Client: The target is a DUF1579 domain-containing protein from unclassified Betaproteobacteria.

Target sequence: MSGETSIRHEESKWHFEGVLRVRGNRPALQHNRYEIEPMRAGARSTHWTSSNPVLGTLRGRFVLAGDSILSFYSSPTGRYHGFECLQQRDQSRYSVRGAMMEEDKVISTWALELTAA

Starting nanobody, numbered sequentially like the target: QVQLQESGGGLVQAGGSLRLSCAASGRTSGILIMAWFRQTPGKEREFVAAILWRTGAALYADSVKGRLTISRGNAKNTVSLQMNVLKPDDTAVYYCAALQADDDEFNLYWGQGTQVTVSS

A model of the two together, with the target as the first chain:
């Protein structure tokens, strides 16, 4: 699985956008758009939101940890939640691993590489 | 806040195995993610593995997948890292980390580290 990503900066928000090619039982191109609160000086985490037509607006956090960004999030009711690790491989590449759960059951996992444009 | 203590590090020959453990104490409520990172001198801490505390779902770095396994330990509030088929490149200080909710904040806490040395 692979994808490309770009980040666009606005005065009060950052926009992260990527296209994924998903393999397996439900192959599709998936556009993911995130609105990210800009990281304050000295902070190690920030909030983000992402619209999902099936799950609703996902709300989460990005947390800086060593060579990686840890991410965790929930759907509006908390029925769905997930986490990811975005590990930086070099200045332009990240390895991304993630899982999403419905309540206590894992319903999706992914492994992909992102390249910054 | 949570306090983390790693154990199980040591010297092992290539191809060998070790099991690291991390015990969480103090305020342990609100732990969301437990993770292992490793660090060699002059580099940032490198992600190794993470586990979502509530469900046990785990994530792994590509470099360790298939050889290292993170799991909740048998003792309360512990996480383990089973390390098999060790290579000299696995030599590092291994740190336990916990992402914990503290009121309206989320904080990442680190243990003191345990040295793993893999000789050729």
């Amino acid at each position: 699985m692979s994808g490309e990503t770009s980040i666009r900066h606005e005065e009060s928000k950052w926009h992260f956008e990527g296209v994924l090619r998903v393999r397996g039982n439900r192959p599709a191109l998936q556009h993911n758009r995130y609105e990210i609160e800009p990281m304050r000086a000295g902070a190690r985490s920030t909030h983000w939101t992402s619209s999902n037509p099936v799950l609703g607006t996902l709300r989460g956090r990005f947390v800086l940890a060593g060579d990686s960004i840890l991410s965790f999030y929930s759907s509006p009711t908390g029925r769905y939640h997930g986490f990811e690790c975005l590990q930086q491989r070099d200045q332009s590449r990240y390895s991304v691993r993630g899982a999403m759960m419905e309540e206590d059951k894992v319903i999706s996992t992914w492994a992909l590489e992102l390249t910054a444009a | 806040q949570v306090q983390l203590q790693e154990s199980g590090g040591g010297l092992v020959q290539a191809g060998g195995s070790l099991r690291l453990s991390c015990a969480a104490s103090g305020r342990t409520s609100g732990i969301l993610i437990m993770a292992w990172f490793r660090q060699t001198p002059g580099k940032e801490r490198e992600f190794v593995a993470a586990i979502l505390w509530r469900t046990g779902a785990a994530l792994y770095a590509d470099s360790v997948k298939g050889r290292l396994t993170i799991s909740r330990g048998n003792a309360k509030n512990t996480v383990s890292l089973q390390m098999n088929v060790l290579k000299p490149d696995d030599t590092a200080v291994y740190y336990c980390a916990a992402l914990q909710a503290d009121d309206d904040e989320f904080n990442l806490y680190w243990g003191q580290g345990t040295q793993v040395t893999v000789s050729s």

Consultant: All structures and effects here come from computation, with nothing measured by experiment.

Client: What happens in the first trial, with A50Q in CDR2 and E105D in CDR3?

Consultant: The pair is predicted to boost binding greatly and becomes the parent. A50 only grazes the target's F83, whereas glutamine reaches far enough to pack against it and hydrogen bond to the target's E84 backbone. D105 turns a glancing contact with the target's R61 into a salt bridge. Either mutation could explain the gain.

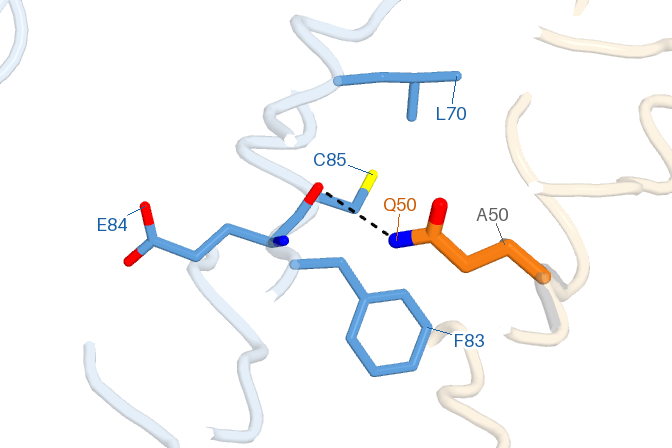
A50Q near the target's L70, F83, E84 and C85, with the old side chain gray, the new one orange and target residues blue. Dashes in these pictures mark polar contacts in a single prediction; some don't hold up in repeat predictions, and the text doesn't count them.

Client: Next, I33T in CDR1 with A101E in CDR3?

Consultant: This ranks higher and is carried forward. The smaller threonine keeps isoleucine's contact with the target's F72 but gives up F83, while the binder's L99 picks up F72. Position 101 makes no lasting contact either way, so the cause is unclear.

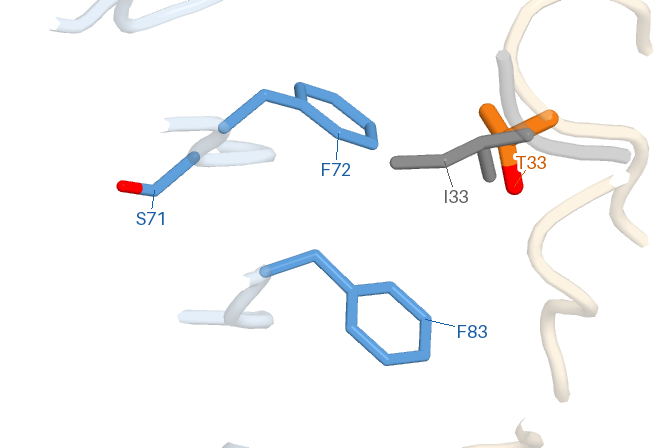
I33T beside the target's S71, F72 and F83.

Client: How about Q50Y and T55M, both in CDR2?

Consultant: The predicted effect is negative, so the parent stays. Tyrosine extends beyond the target's F83 to L70 and E84 and hydrogen bonds to its S71 backbone. Methionine adds the target's M101 to threonine's contact with D104. The binder's L99 loses F72, however, and the broader packing brings no benefit.

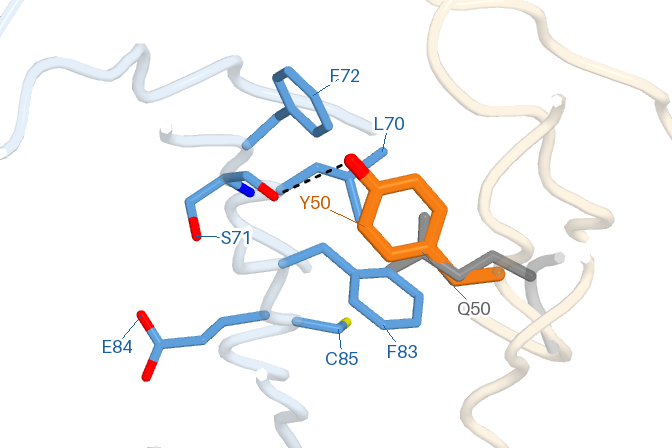
Q50Y among the target's L70, S71, F72, F83, E84 and C85.

Client: And L32F in CDR1 with A57D in CDR2?

Consultant: It comes out behind in the prediction and is dropped. Phenylalanine rests on the target's F72 as leucine does, but position 57 trades the target's F83 for V106. Putting a carboxylate on this hydrophobic surface may be the cost.

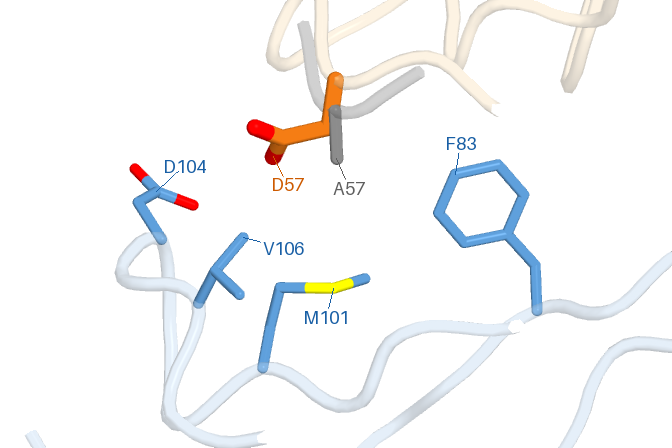
A57D with the target's F83, M101, D104 and V106.

Client: What about T33I together with L108V in CDR3?

Consultant: The ranking is essentially unchanged, and the parent stands. Restoring isoleucine shifts position 33 from the target's F72 to F83. The shorter V108 still meets the target's A65, joined by the binder's W110. Threonine therefore shows no clear advantage in this combination.

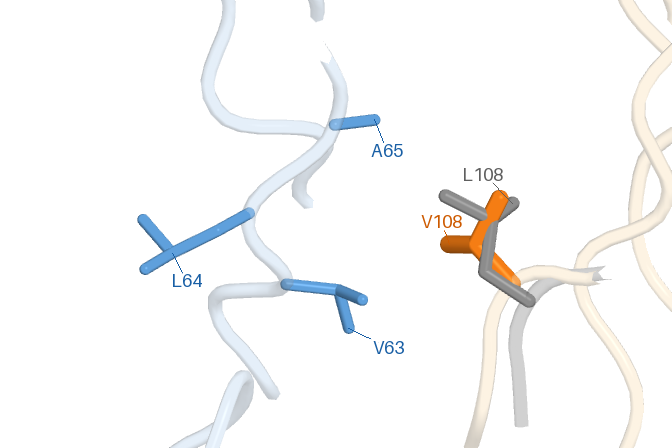
L108V next to the target's V63, L64 and A65.

Client: Suppose L108V is paired with L32Y?

Consultant: The predicted effect is neutral, so neither is kept. Tyrosine takes over leucine's packing on the target's F72, and V108 and W110 again meet its A65. Position 32 seems to have room for a ring.

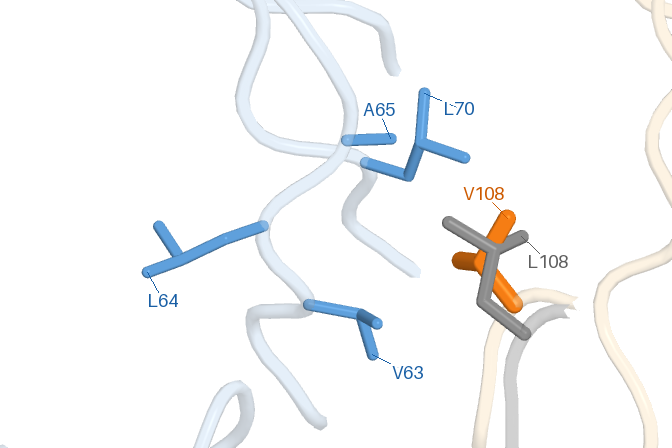
L108V alongside the target's V63, L64, A65 and L70.

Client: What do Q50E and L108Y do?

Consultant: They are strongly disfavored by the calculation and discarded. The nanobody docks differently: position 50 leaves the target's F83, position 108 leaves A65, and both hydrogen bond to the target's T57, with tyrosine also against its R59 and P76. A charge beside F83 or a ring beside A65 may be incompatible with the parent's pose.

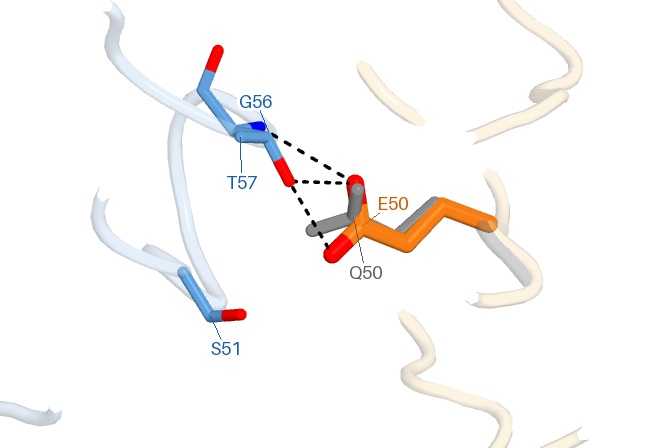
Q50E near the target's S51, G56 and T57, with the old binder overlaid on the new pose.

Client: And A57V with the reversal D105E?

Consultant: These come out level in the prediction and are not adopted. Valine widens alanine's contact with the target's F83 to include M101 and V106. The parent's D105 by now only brushes the target's S45, and glutamate finds no stable partner, so little appears to be at stake there.

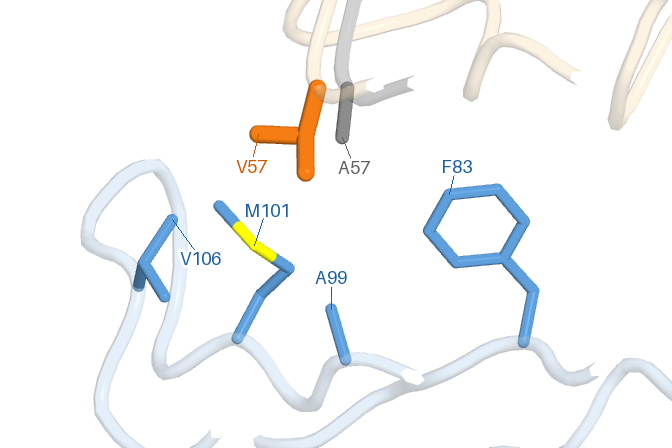
A57V facing the target's F83, A99, M101 and V106.

Client: How does T55Y with D105I fare?

Consultant: It ranks far lower and is set aside. No reliable pose emerges, so new contacts are unknown. In the parent, T55 lies against the target's D104 and D105 skims its S45. Crowding by tyrosine or the loss of a polar loop residue could be responsible.

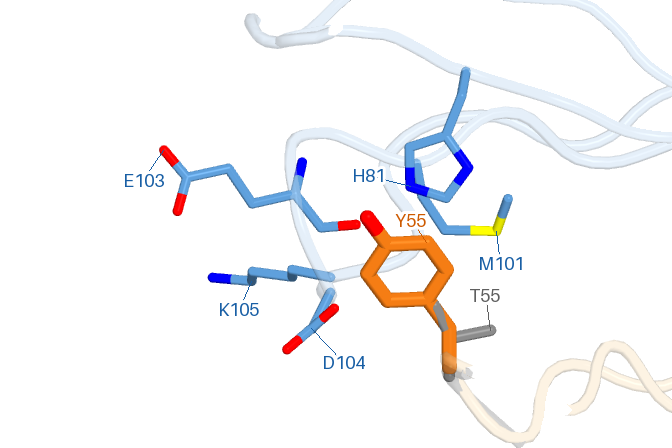
T55Y superimposed on the parent's pose, near the target's H81, M101, E103, D104 and K105.

Client: What about L52F and T55V in CDR2?

Consultant: They are predicted to diminish binding sharply, leaving the parent in place. L52 spans the target's F72, F83 and M101, but phenylalanine retains only F83. Valine adds M101 to threonine's contact with the target's D104. The binder's F47 also loses L70 and its Q50 loses F83, suggesting that neighboring packing is disturbed.

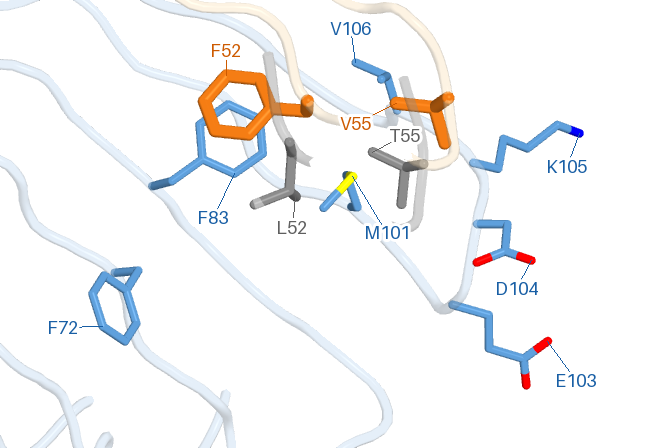
L52F and T55V with the target's F72, F83, M101 and E103 through V106.

Client: And L59I in CDR2 with F106L in CDR3?

Consultant: The predicted effect is strongly negative, so both are dropped. I59 preserves leucine's contacts with the target's F83, E84, R97 and G98, and L106 keeps its R61 while adding V63. The binder's L99 loses F72, but the contacts hardly explain so large a fall.

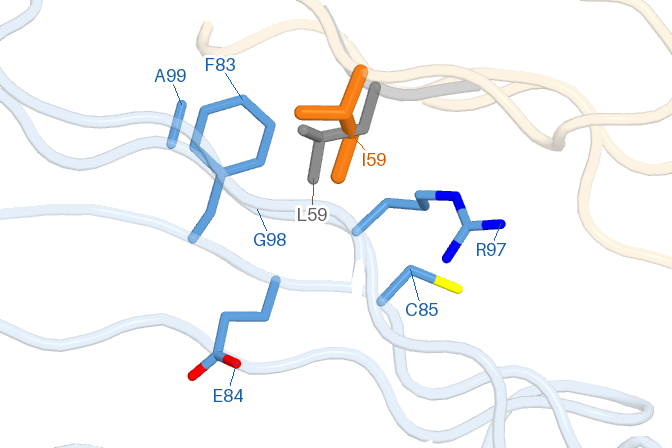
L59I against the target's F83, E84, C85, R97, G98 and A99.

Client: What comes of D105Y and F106E in CDR3?

Consultant: They rank about even with the parent, which stays. Y105 loses the faint touch on the target's S45. E106 packs on the target's R61 as phenylalanine does and adds a salt bridge. That may be offset by the binder's D104 losing its backbone hydrogen bond to R61, and L32 losing F72.

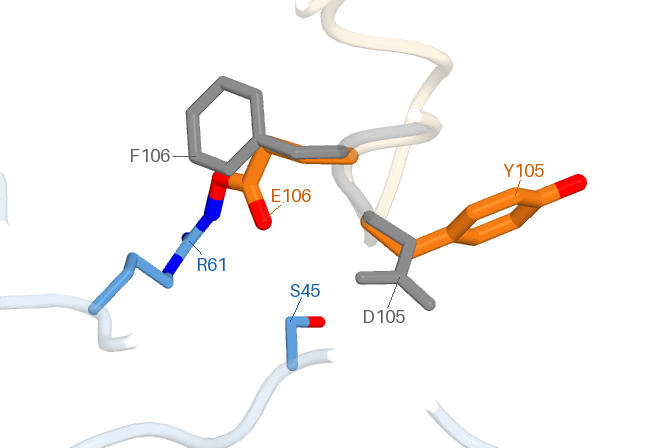
F106E and D105Y near the target's S45 and R61.

Client: And L99Y with F106Y, in the same loop?

Consultant: This falls far behind in the prediction and is rejected, with no trustworthy pose. The parent's L99 sits against the target's V63 and F72, and its F106 against R61. Larger, hydroxyl-bearing side chains might overfill that space.

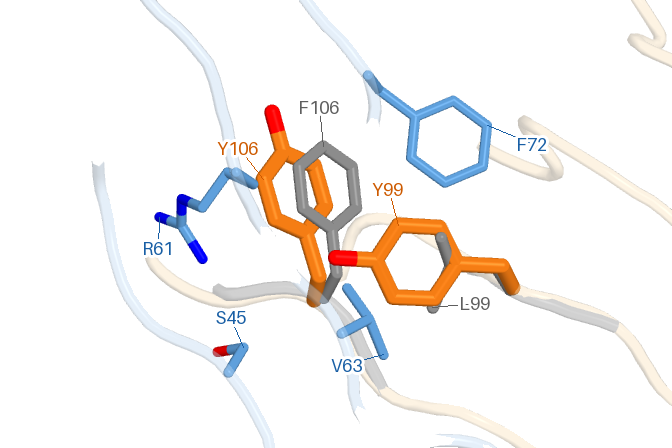
L99Y and F106Y overlaid on the parent's pose, by the target's S45, R61, V63 and F72.

Client: What about L59P with D104Y in CDR3?

Consultant: The calculation heavily disfavors them, and the parent remains. The complex cannot be placed with confidence. Proline removes a backbone NH and may distort the strand holding L59 against the target's F83, E84, R97 and G98. Tyrosine could also upset the backbone hydrogen bond from the binder's D104 to R61.

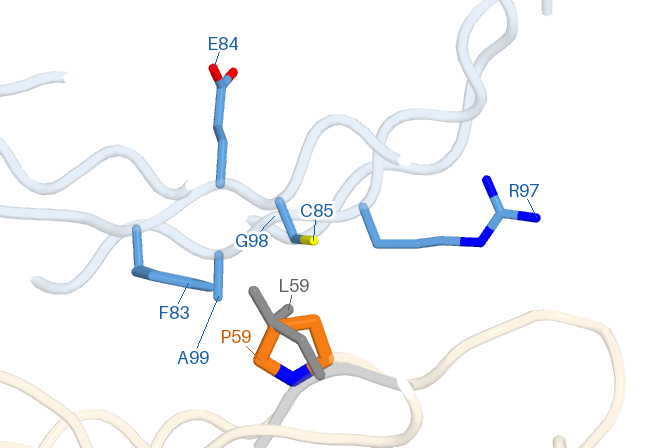
L59P with the target's F83, E84, C85, R97, G98 and A99.

Client: How do Q50Y and L52Y do together?

Consultant: The prediction is roughly a tie, so neither is kept. Y50 again spreads from the target's F83 to L70 and E84. Y52 gives up the target's F72, keeps F83 and M101, and hydrogen bonds to H81. Rings can evidently fit at both positions, so size alone is unlikely to explain the earlier setbacks.

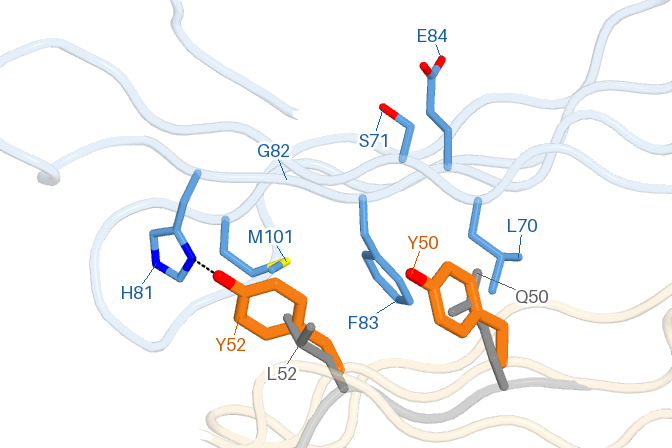
Q50Y and L52Y among the target's L70, S71, H81, G82, F83, E84 and M101.

Client: And L52I with R54F in CDR2?

Consultant: The pair ranks much lower and is abandoned, with no dependable pose. Isoleucine alters the side chain lying on the target's F72, F83 and M101. Phenylalanine can supply neither R54's hydrogen bond to the target's H81 nor its salt bridge with D104, making it the likelier cause.

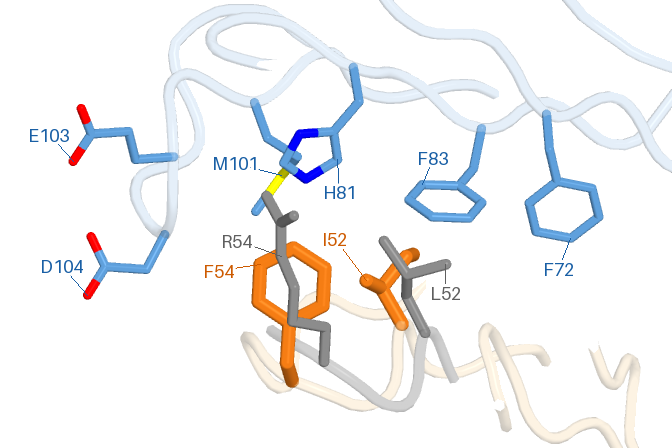
L52I and R54F with the target's F72, H81, F83, M101, E103 and D104.

Client: What happens with W53L in CDR2 and F106G in CDR3?

Consultant: They are favored by the calculation and form the new parent. Position 53 has no persistent contact before or after. Glycine gives up packing on the target's R61, and the binder's Q100 and D103 replace its D104 in making backbone hydrogen bonds to that arginine. D105 gains a salt bridge with the target's R40. Glycine's flexibility may let CDR3 resettle, though W53L could contribute.

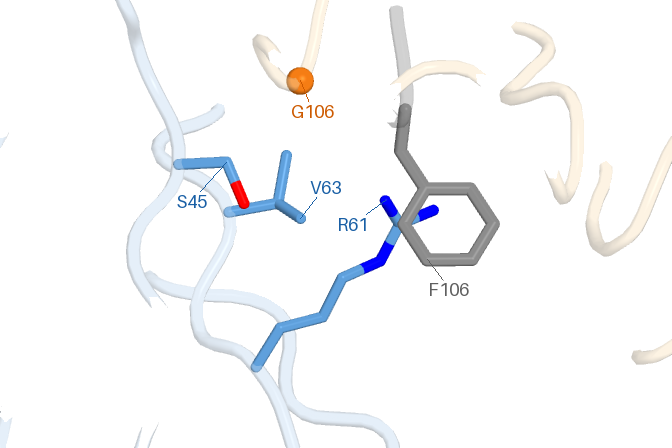
F106G near the target's S45, R61 and V63.

Client: What about L52I with L108I?

Consultant: The predicted effect is negligible, and the parent holds. I52 keeps the target's F72 and F83 but loses M101, which the binder's A57 picks up. I108 adds the target's V63 to A65. Isoleucine's tolerance at 52 here points further toward R54F as the earlier problem.

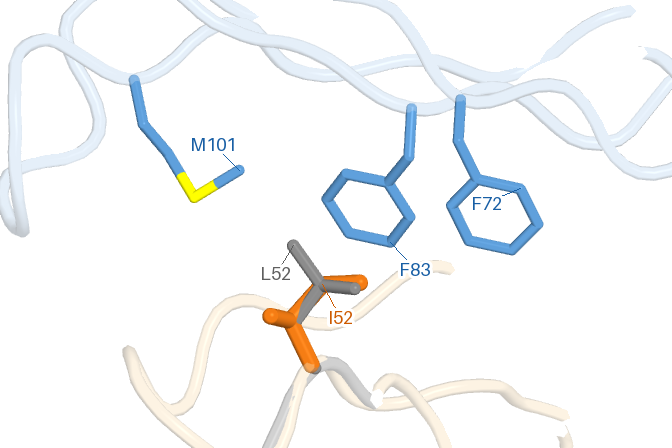
L52I beside the target's F72, F83 and M101.

Client: And L52N with A57Y?

Consultant: They rank about the same and are not taken up. Asparagine loses the target's F72 and M101, keeping F83, while tyrosine reaches beyond F83 to its A99, V106 and T109. The added packing may compensate for what leucine provided.

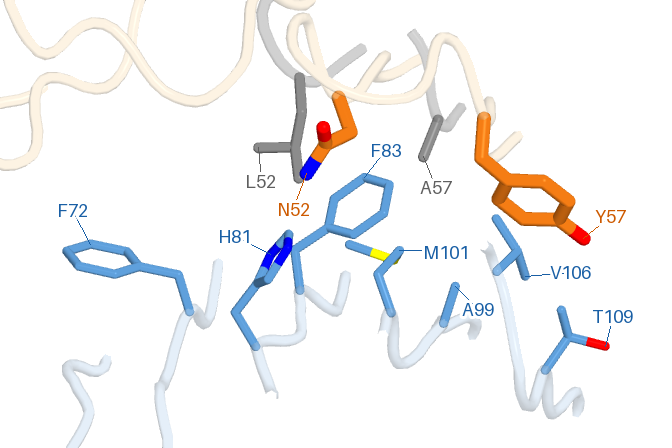
A57Y and L52N with the target's F72, H81, F83, A99, M101, V106 and T109.

Client: Which design is best overall?

Consultant: The one carrying I33T, A50Q, W53L, A101E, E105D and F106G. It ranks far higher than the start, with a confidently predicted interface.

Final sequence: QVQLQESGGGLVQAGGSLRLSCAASGRTSGILTMAWFRQTPGKEREFVAQILLRTGAALYADSVKGRLTISRGNAKNTVSLQMNVLKPDDTAVYYCAALQEDDDDGNLYWGQGTQVTVSS

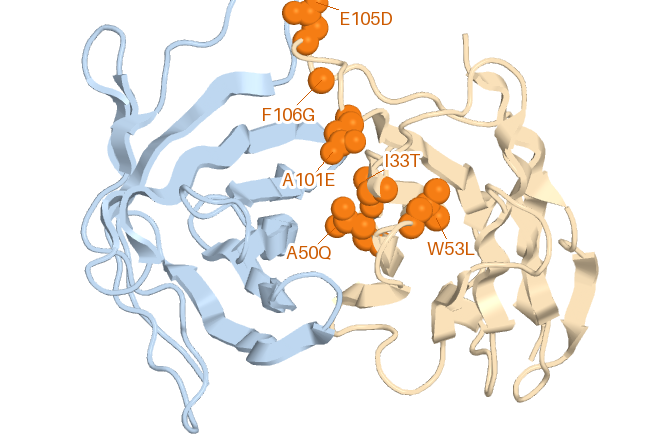
The final complex, target pale blue and binder pale orange, with side chains that differ from the start as orange spheres.

Client: So what does this target want from a binder?

Consultant: The predictions favor uncharged side chains over its hydrophobic strand surface of L70, F72, F83 and M101. The binder covers this with L32, T33, F47, Q50, L52, A57, L59 and L99. Glutamine suits 50, while 32, 52 and 57 accept several shapes. Leucine is the safest choice at 59 and 99, and 108 takes an aliphatic residue against the target's A65.

Around that patch, they favor polar partners: the binder's R54 for the target's H81 and D104, its D62 for R97, and framework backbone hydrogen bonds to D67. CDR3 does best with glycine at 106, backbone hydrogen bonds to the target's R61, and D105 near its R40.

They argue against acids at binder positions 50 and 57, losing R54, replacing T55, proline at 59, and tyrosine at 99 or 108, although each warning comes from paired mutations. Extra contacts alone do not reliably improve predicted binding.